Side-chain replacements in an antibody Fv modelled against a DUF503 protein

The target is a DUF503 domain-containing protein from Oceanithermus, or possibly one domain of it: MKTYVGVFTARLETPWVTSLKEKRAVIRPVMERIKARFPVSAARVAGLDEHGWEQVGFSVVGGDAEWVDGVLDAVERFLYAAGEYRVVVLAREVLVFDGTMTPGAER

The starting binder is an antibody Fv with these heavy and light variable domains: VH: EVKLLESGPGLVQPSQTLSLTCTVSGFSVNSRGASWVRQPPGKGLEWIAAIWLFEFENYNSALKSRLSINRDTSKSQVFLKMNSLQTEDTAIYFCTRWRTRKSFYYWGPGTMVTVSS VL: DIQMTQSPPSLSASLGDKVTITCQASQDIGQRLAWYQQKPGKAPRQLIRYSGRLSLGTPSRFSGSGSGRDFSFSISNVASEDIASYYCLQNAENFTFGAGTKLEIK

Modelled complex:
């Protein structure tokens, strides 16, 4: 049996926003709704001190690659629908984890 | 092999409720989102609704007040209901499956719905 | 909602011609655009996704390009089997099809 990890990162652009407080009021409720509905880990990963954008990331683990990818599909569509920002998808992958590491597969 | 097959009532009267079923085989509806697209005779394609994992639903904003989409994963089925039918709702209704990397790649053959007194 | 303006509504071409169809989005959609072919009485068939990536089984004489708001789709060396209607689809915010382009061969 194989284990799959889905990873999805996006930049949320908030061009109307002029303060960090205002940005967080737009983005934080969306992140909390995603965590409440979908079985994903969610994090803010970059742009934390920028008021015009923020990079967010999500991950999910499962035994079925199609299911893992389908969860990411749902999160992405929710993100497009849920708030007043522009979504720019930065990366999206479904990785297999079988207990071996490929040499050179690091960041 | 992924297959989608629509079924519906064929002929319905104005003001009644449309109920459509999409039966999926070769893949679990519990793993992917599904969507409905319609096409009035001689006209273009119009997306109407989608359902995603964990019951997240999207609707065409112009139709939203009349629509509901549901699924039954144990039967591999997705359902569309549309209330308050009008003659303008006469169309071929297609079921299709969404994947981010493939967009709407797999389609059913469509089912004709005629709304007429 | 994002609106898609597709042009022209119809085309007439000779075998071997190159034809071009355009779609314009009401706002920036990046490359989140696909192209579909639909023959009479059939379901749509996807030809291109992500503006220019050929879908499996799409002949190389089909091409697409564009980013942002302006997109084009071309058929080089038009053949009789290309008689169909063609639709763009944006998928950046829900889903919107263009109004379609009917291609005829004379």
């Amino acid at each position: 049996m194989k284990t799959y990890v889905g990873v999805f990162t996006a930049r949320l652009e908030t061009p109307w926003v002029t303060s960090l407080k205002e940005k967080r009021a737009v983005i934080r409720p969306v992140m909390e709704r995603i965590k409440a509905r979908f079985p994903v880990s969610a994090a803010r990963v970059a742009g934390l001190d920028e008021h015009g954008w923020e990079q967010v990331g999500f991950s999910v683990v499962g035994g079925d690659a199609e299911w893992v990818d389908g969860v990411l599909d749902a999160v992405e569509r929710f993100l497009y629908a849920a708030g007043e920002y522009r979504v720019v998808v930065l990366a999206r992958e479904v990785l297999v984890f079988d207990g071996t590491m490929t040499p050179g597969a690091e960041r | 092999e992924v297959k989608l097959l629509e079924s519906g009532p064929g002929l319905v009267q104005p003001s009644q409720t449309l109920s459509l079923t999409c039966t999926v085989s070769g893949f679990s509806v519990n793993s992917r989102g599904a969507s409905w697209v319609r096409q009035p005779p001689g006209k273009g394609l119009e997306w109407i609704a989608a359902i995603w994992l964990f019951e997240f639903e999207n609707y065409n904003s112009a139709l939203k007040s009349r629509l509901s989409i549901n699924r039954d994963t144990s039967k591999s089925q997705v359902f569309l209901k549309m209330n308050s039918l009008q003659t303008e709702d006469t169309a071929i209704y297609f079921c299709t499956r969404w994947r981010t990397r493939k967009s709407f790649y797999y389609w059913g053959p469509g089912t004709m719905v005629t709304v007429s007194s | 909602d994002i609106q898609m303006t597709q042009s022209p509504p119809s085309l007439s071409a000779s075998l071997g011609d190159k034809v071009t169809i355009t779609c314009q989005a009401s706002q920036d959609i990046g490359q989140r655009l696909a192209w579909y072919q639909q023959k009479p009485g059939k379901a749509p068939r996807q030809l291109i996704r992500y503006s220019g990536r050929l879908s499996l089984g799409t002949p190389s004489r089909f091409s697409g390009s564009g980013s942002g708001r302006d997109f084009s789709f071309s058929i080089s060396n038009v053949a009789s089997e290309d008689i169909a209607s063609y639709y763009c689809l944006q998928n950046a915010e829900n889903f919107t099809f263009g109004a379609g382009t009917k291609l005829e061969i004379k």

Binder residues carry the prefix H: (heavy) or L: (light), and target residues carry none. Numbering is sequential along each chain. All structures and binding outcomes here are computed, not measured.

The site centres on a helical stretch from E66 to A81, flanked by R37, F38, P39 and D64 and by the strand residues R86, V89 and R92. In the starting design, H:R32 forms salt bridges with E66, D69 and D73, and L:R32 forms one with E76. CDR-H2 lays H:W52, H:L53, H:F54 and H:F56 across a largely nonpolar surface that includes F38, G70, V71, A74 and F78. CDR-H3 reaches D73 and R92, CDR-L3 meets R77, and L:D28 pairs with R86.

Trial 1 makes H:W52F and L:G30D in the starting design, and the variant is predicted to bind more tightly. The smaller phenylalanine packs against A74 and R77 as the tryptophan does, so a single ring appears sufficient. L:G30 has no stable target contact, whereas L:D30 brings a negative charge just within reach of R86. H:R99 also gains a salt bridge with D69. The two contributions cannot be separated, and both replacements pass into the running best.

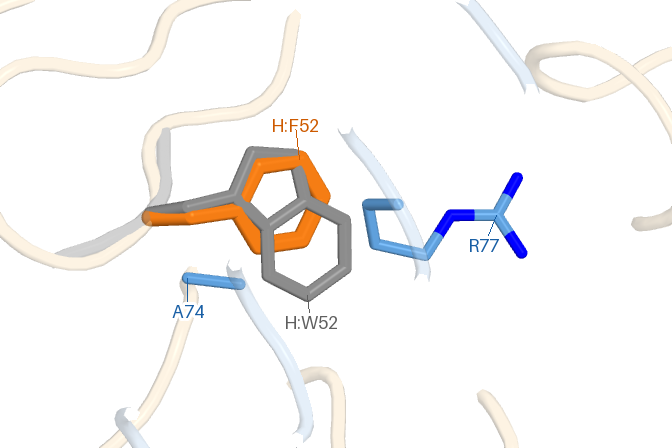
H:W52F beside A74 and R77, with the old side chain in gray, the new one in orange and target residues in blue. The close-ups each come from a single predicted structure, whose polar contacts are dashed; some don't hold up in repeat predictions, and the text doesn't count them.

Trial 2 introduces H:S31N, H:R99V and H:T100S, and predicted affinity is higher. H:N31 keeps the serine's packing against E66, extends it to W67 and hydrogen bonds to D64. H:V99 gives up the D69 salt bridge and only grazes D69 and D73. H:S100 retains the backbone hydrogen bond to D73 but trades the threonine's other bonds, to D73 and R92, for one to E76. L:A92 now packs against Y80. The new contacts may outweigh the lost ones, and all three replacements are carried forward.

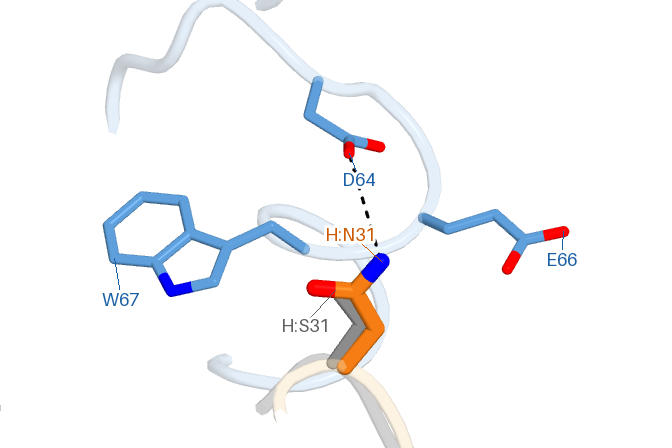
H:S31N with D64, E66 and W67.

Trial 3 combines H:F54V with H:E55L and is predicted to bind far more weakly than the running best. H:F54 lies against F38, P39, W67 and V71 and makes a backbone hydrogen bond to R37. Valine reaches only F38 and P39, and the R37 bond passes to H:L55, which replaces a glutamate marginally in contact with that arginine. H:N31 also loses D64 and E66. An underfilled hydrophobic patch is a plausible cause, although removing an acid near R37 may contribute.

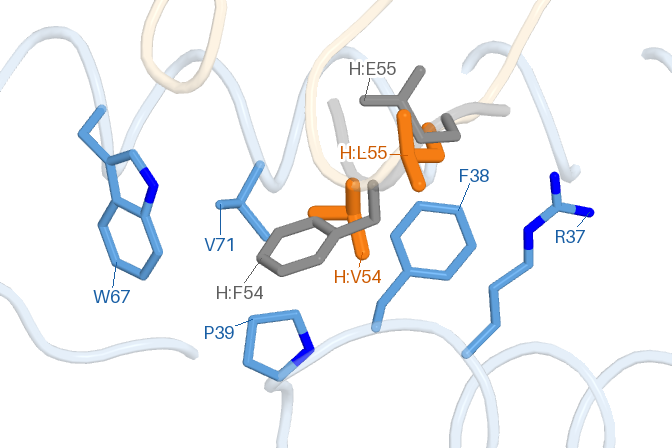
H:F54V and H:E55L with R37, F38, P39, W67 and V71.

In trial 4, H:V99T and L:R32F have a negative predicted effect. H:T99 remains peripheral, much like the valine. L:F32 preserves the packing against Y80 and removes a positive charge from near R77, but it cannot form the salt bridge with E76. L:A92 also loses Y80. The salt bridge seems the likelier source of the loss, and both replacements are dropped.

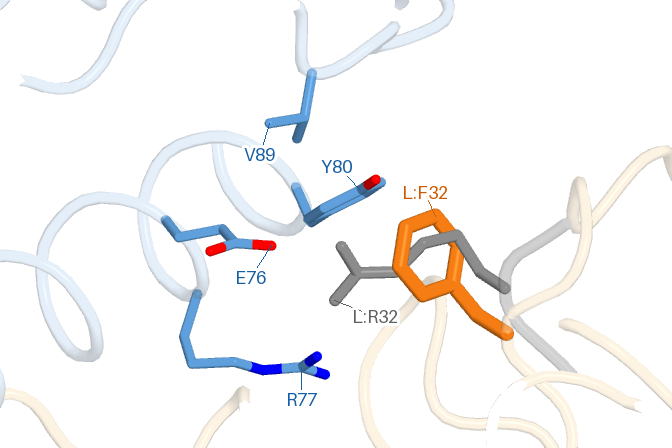
L:R32F with E76, R77, Y80 and V89.

Trial 5, with H:N58L and H:V99H, leaves predicted affinity essentially unchanged. H:L58 packs against R77, where the asparagine only skims A81, and H:H99 sits as loosely by D69 and D73 as the valine. H:S100 exchanges its E76 hydrogen bond for bonds to D73 and R92, while the contacts of H:N31 with D64 and L:A92 with Y80 lapse. Gains and losses may cancel, and the running best stands.

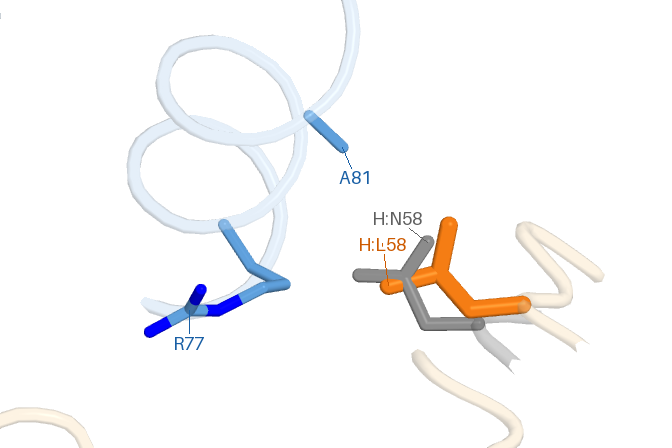
H:N58L with R77 and A81.

Trial 6 makes H:N31R, H:F54S and L:R32T, and the variant is predicted to bind much worse. The model finds no reliable placement for it, so new contacts cannot be described. The replacements remove the asparagine bonded to D64, the ring covering the F38 patch and the arginine paired with E76. Weakening several parts of the interface at once could account for the result.

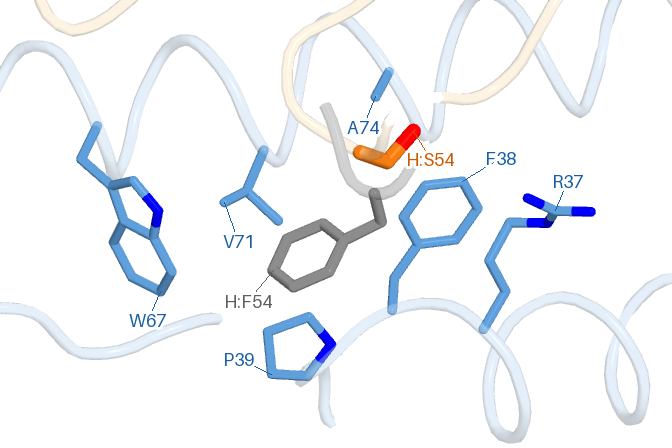
H:F54S, with the variant laid onto the earlier design's pose, near R37, F38, P39, W67 and V71.

With H:L53P, H:W98Y and L:A92M in trial 7, predicted affinity is far lower. H:L53 covers G70 and V71, a shallow spot on the helix that suits a protruding aliphatic group. Proline leaves both, makes only faint contact with F38 and A74, and may also constrain the loop. H:Y98 keeps the tryptophan's packing against R77 and adds hydrogen bonds to D73 and R77, while L:M92 rests on Y80 as alanine does. CDR-H1 loses contacts with D64 and D69. The proline is a reasonable suspect, but it is not tested alone.

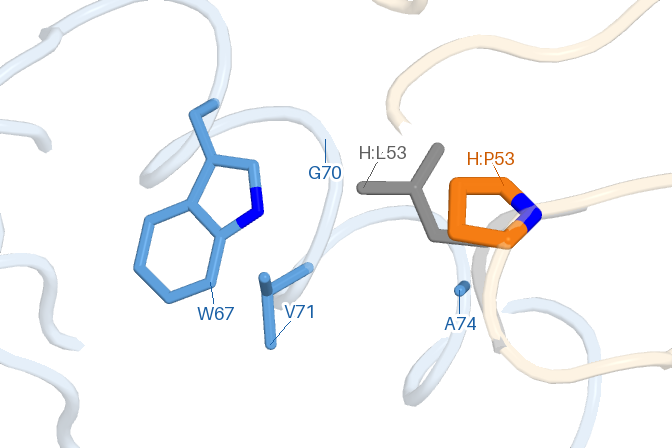
H:L53P with W67, G70, V71 and A74.

Trial 8 installs three tyrosines, H:F52Y, H:F56Y and H:W98Y, and the predicted effect is strongly negative. H:Y52 keeps R77 but loses A74, and H:Y56 packs against R77 and F78 like the phenylalanine. H:Y98 again hydrogen bonds to D73 and R77, this time without the packing on R77, and CDR-H1 again loses contacts with D64 and D69. H:W98Y is shared with trial 7, which suggests that its extra hydrogen bonds may be a poor exchange for the broad indole ring.

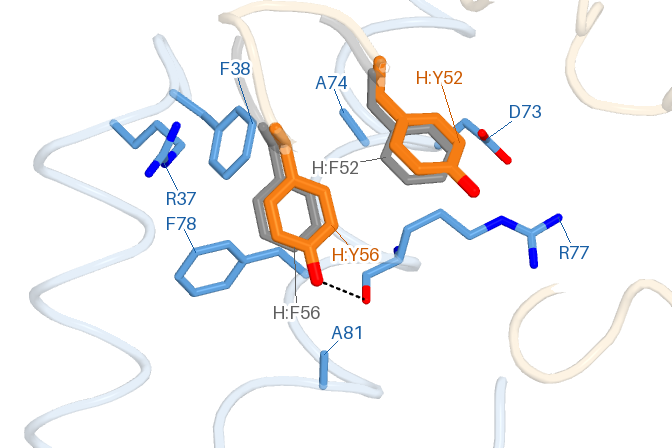
H:F56Y and H:F52Y with F38, A74, R77 and F78.

The trial 9 variant, carrying H:W98H, L:R32W and L:N94I, is predicted to bind far more weakly. H:H98 loses the packing on R77 and only brushes D73. L:W32 holds no stable contact, forfeiting both E76 and Y80, and L:I94 lacks the asparagine's backbone hydrogen bond to R77. The H:R32 salt bridge with D73 and the H:S100 bonds to D73 and E76 also disappear. The grip on the middle of the helix appears to loosen as a whole.

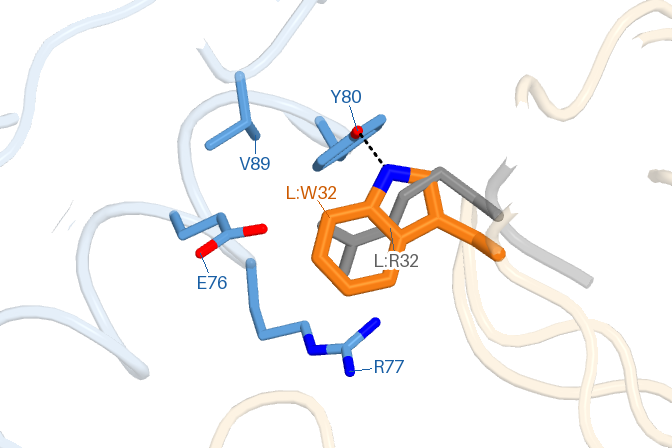
L:R32W with E76, R77, Y80 and V89.

Trial 10 brings together H:N58F, L:E93Q and L:F95S, and predicted affinity is much lower. H:F58 finds no lasting partner, losing even the slight contact with A81. L:Q93 gains a backbone hydrogen bond to R77, which the glutamate only grazes, but L:S95 loses the phenylalanine's packing against that residue. The binder shifts on the target and CDR-H1 rearranges its contacts. Bulk at L:95 may help to seat the Fv around R77.

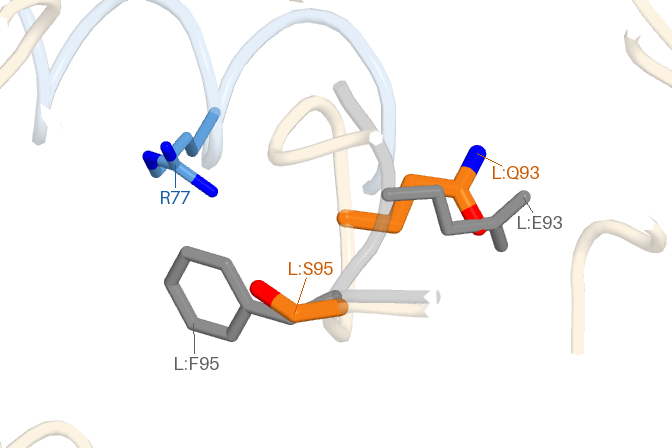
L:E93Q and L:F95S beside R77, with the old binder laid onto the new pose.

Trial 11 pairs H:F52Y with L:F95M and is predicted to bind about as well as the running best, which is retained. H:Y52 preserves the packing on A74 and R77, whereas L:M95 touches R77 more lightly than phenylalanine. Close contact between L:95 and R77 thus seems dispensable when a sizeable nonpolar residue remains. The result also points away from H:F52Y as the sole cause of the decline in trial 8.

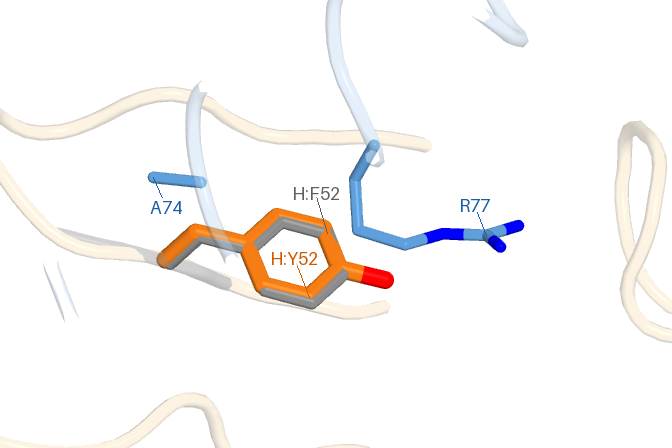
H:F52Y with A74 and R77.

For H:F52G, L:N91S and L:A92E in trial 12, the predicted effect is large and negative. No dependable complex emerges, so any explanation rests on the old contacts. Glycine removes the ring over A74 and R77, serine replaces a residue with a backbone hydrogen bond to R77, and glutamate puts a charge where alanine meets Y80. The missing ring could leave a sizeable cavity, but the other replacements may share responsibility.

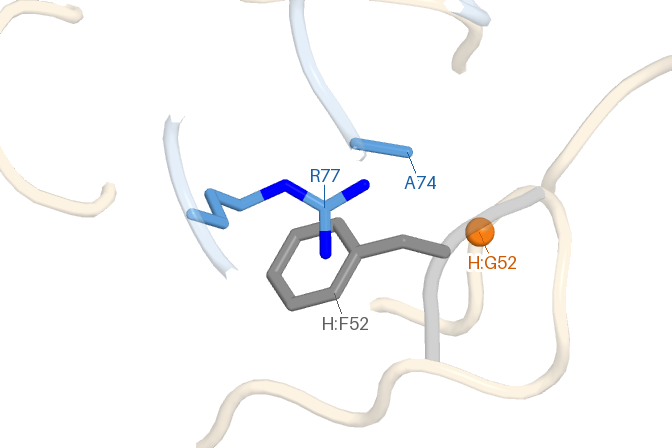
H:F52G with A74 and R77.

Trial 13 makes H:F54Y, L:A92G and L:N94I, with no appreciable change in predicted binding. H:Y54 keeps the R37 bond and the packing against F38, P39 and W67, losing only V71. L:G92 has little contact with Y80. L:I94 here retains the backbone hydrogen bond to R77, which therefore does not need an asparagine side chain. Either six-membered aromatic ring appears to serve at H:54, and the running best is unchanged.

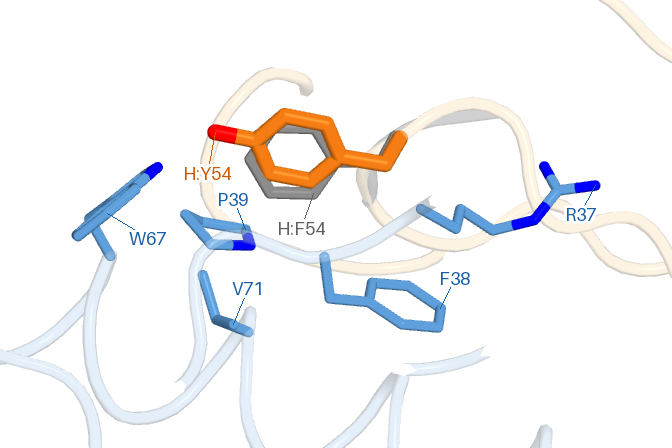
H:F54Y with R37, F38, P39, W67 and V71.

In trial 14, H:F52Q and H:S100N give a variant predicted to bind far worse. Glutamine loses A74 and scarcely reaches R77. H:N100 keeps the backbone bond to D73 but exchanges the E76 hydrogen bond for packing on R77. The Fv moves, gaining hydrogen bonds to E66 while H:R32 loses D73 and H:L53 loses V71. Together with trial 12, this suggests that H:52 needs a flat aromatic surface, although neither trial isolates it.

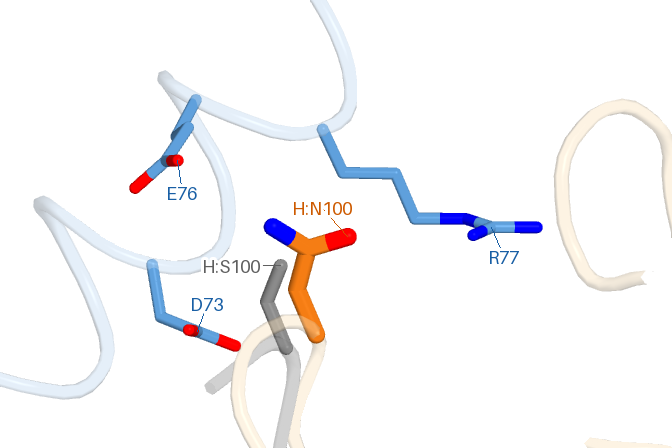
H:S100N with D73, E76 and R77, with the old binder laid onto the new pose.

Trial 15 introduces H:R32K and H:F54Q, and predicted affinity falls steeply. The arginine bridges D69 and D73, whereas lysine pairs only with E66, perhaps because its amine cannot span several acids as a guanidinium group can. H:Q54 keeps F38 and P39 but loses R37, W67 and V71, and H:S100 loses its hydrogen bonds to D73 and E76. As with valine and serine, a nonaromatic residue at H:54 accompanies a large predicted loss.

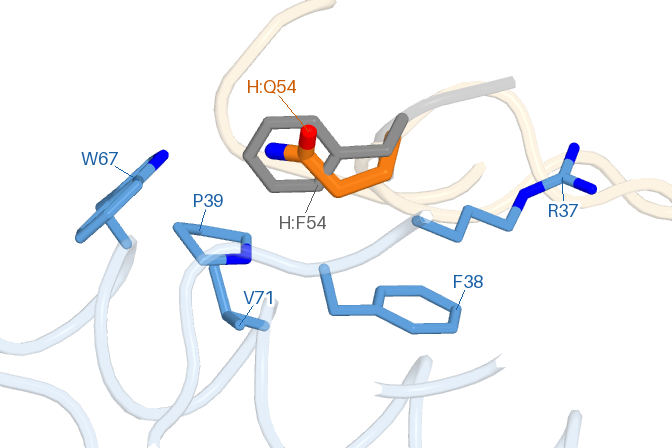
H:F54Q with R37, F38, P39, W67 and V71.

Trial 16, with H:F56Y and H:V99R, is predicted to bind much more weakly. H:Y56 keeps R77 and F78 and adds F38, H:R99 restores the D69 salt bridge, and H:S100 loses its bond to E76. These contacts do not explain so large a decline. H:F56Y also appears in trial 8, so a hydroxyl may be costly in this nonpolar spot. Alternatively, the return of the arginine may undo part of the gain from trial 2.

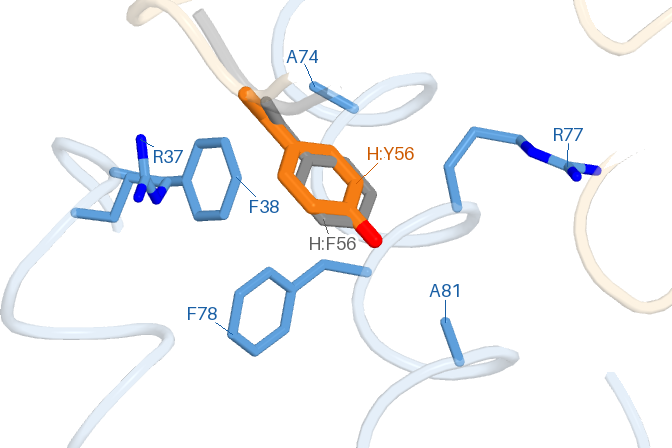
H:F56Y with F38, R77 and F78.

Trial 17 makes H:V29L and L:N94G, and the variant is predicted to bind more tightly. Neither valine nor leucine at H:29 has a persistent target contact. L:G94 gives up its backbone hydrogen bond to R77, and L:A92 forms one instead. H:N31 loses D64, H:F54 loses W67 and L:R32 loses Y80, so the contacts offer no clear reason for the gain. Glycine may let CDR-L3 settle around R77, or leucine may support CDR-H1 from within. Both replacements are kept.

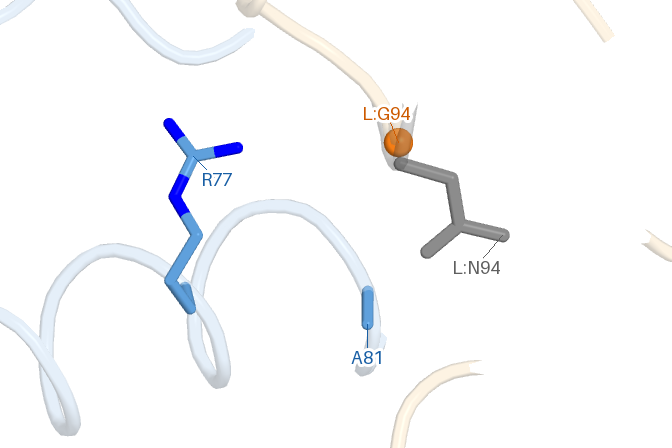
L:N94G with R77 and A81.

The trial 17 design is the overall best and is predicted to bind far better than the start. It carries H:V29L, H:S31N, H:W52F, H:R99V, H:T100S, L:G30D and L:N94G, and its interface is modelled with confidence.

Its sequence is: VH: EVKLLESGPGLVQPSQTLSLTCTVSGFSLNNRGASWVRQPPGKGLEWIAAIFLFEFENYNSALKSRLSINRDTSKSQVFLKMNSLQTEDTAIYFCTRWVSRKSFYYWGPGTMVTVSS VL: DIQMTQSPPSLSASLGDKVTITCQASQDIDQRLAWYQQKPGKAPRQLIRYSGRLSLGTPSRFSGSGSGRDFSFSISNVASEDIASYYCLQNAEGFTFGAGTKLEIK

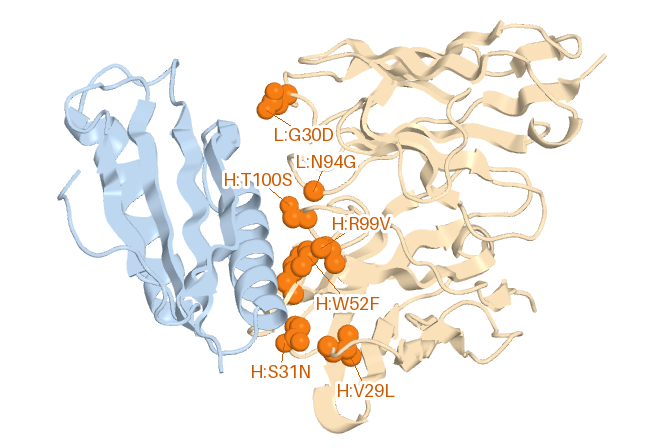
The final complex, with the target in pale blue, the binder in pale orange and side chains that differ from the start as orange spheres.

Because every trial changes several residues, preferences at single positions remain inferences. The predictions favor a nonpolar CDR-H2 face, with an aromatic ring at H:52 over A74 and R77, leucine at H:53 over G70 and V71, phenylalanine or tyrosine at H:54 against F38 and P39, and phenylalanine at H:56 against R77 and F78. They favor arginine at H:32 for the acidic row of E66, D69 and D73, and at L:32 for E76. R77 is best enclosed by tryptophan at H:98, a sizeable nonpolar residue at L:95 and backbone hydrogen bonds from CDR-L3. The best design also has asparagine at H:31 against E66 and W67, serine at H:100 bonded to D73 and E76, and aspartate at L:28 paired with R86.

The predictions argue against nonaromatic residues at H:52 or H:54, proline at H:53, tyrosine at H:56, smaller rings at H:98 and replacement of either R32. There is more latitude at H:58, H:99, L:92 and L:94, though arginine at H:99 is doubtful. Added hydrogen bonds and salt bridges do not reliably raise predicted affinity, and the favored designs keep the aromatic packing and both arginine anchors intact.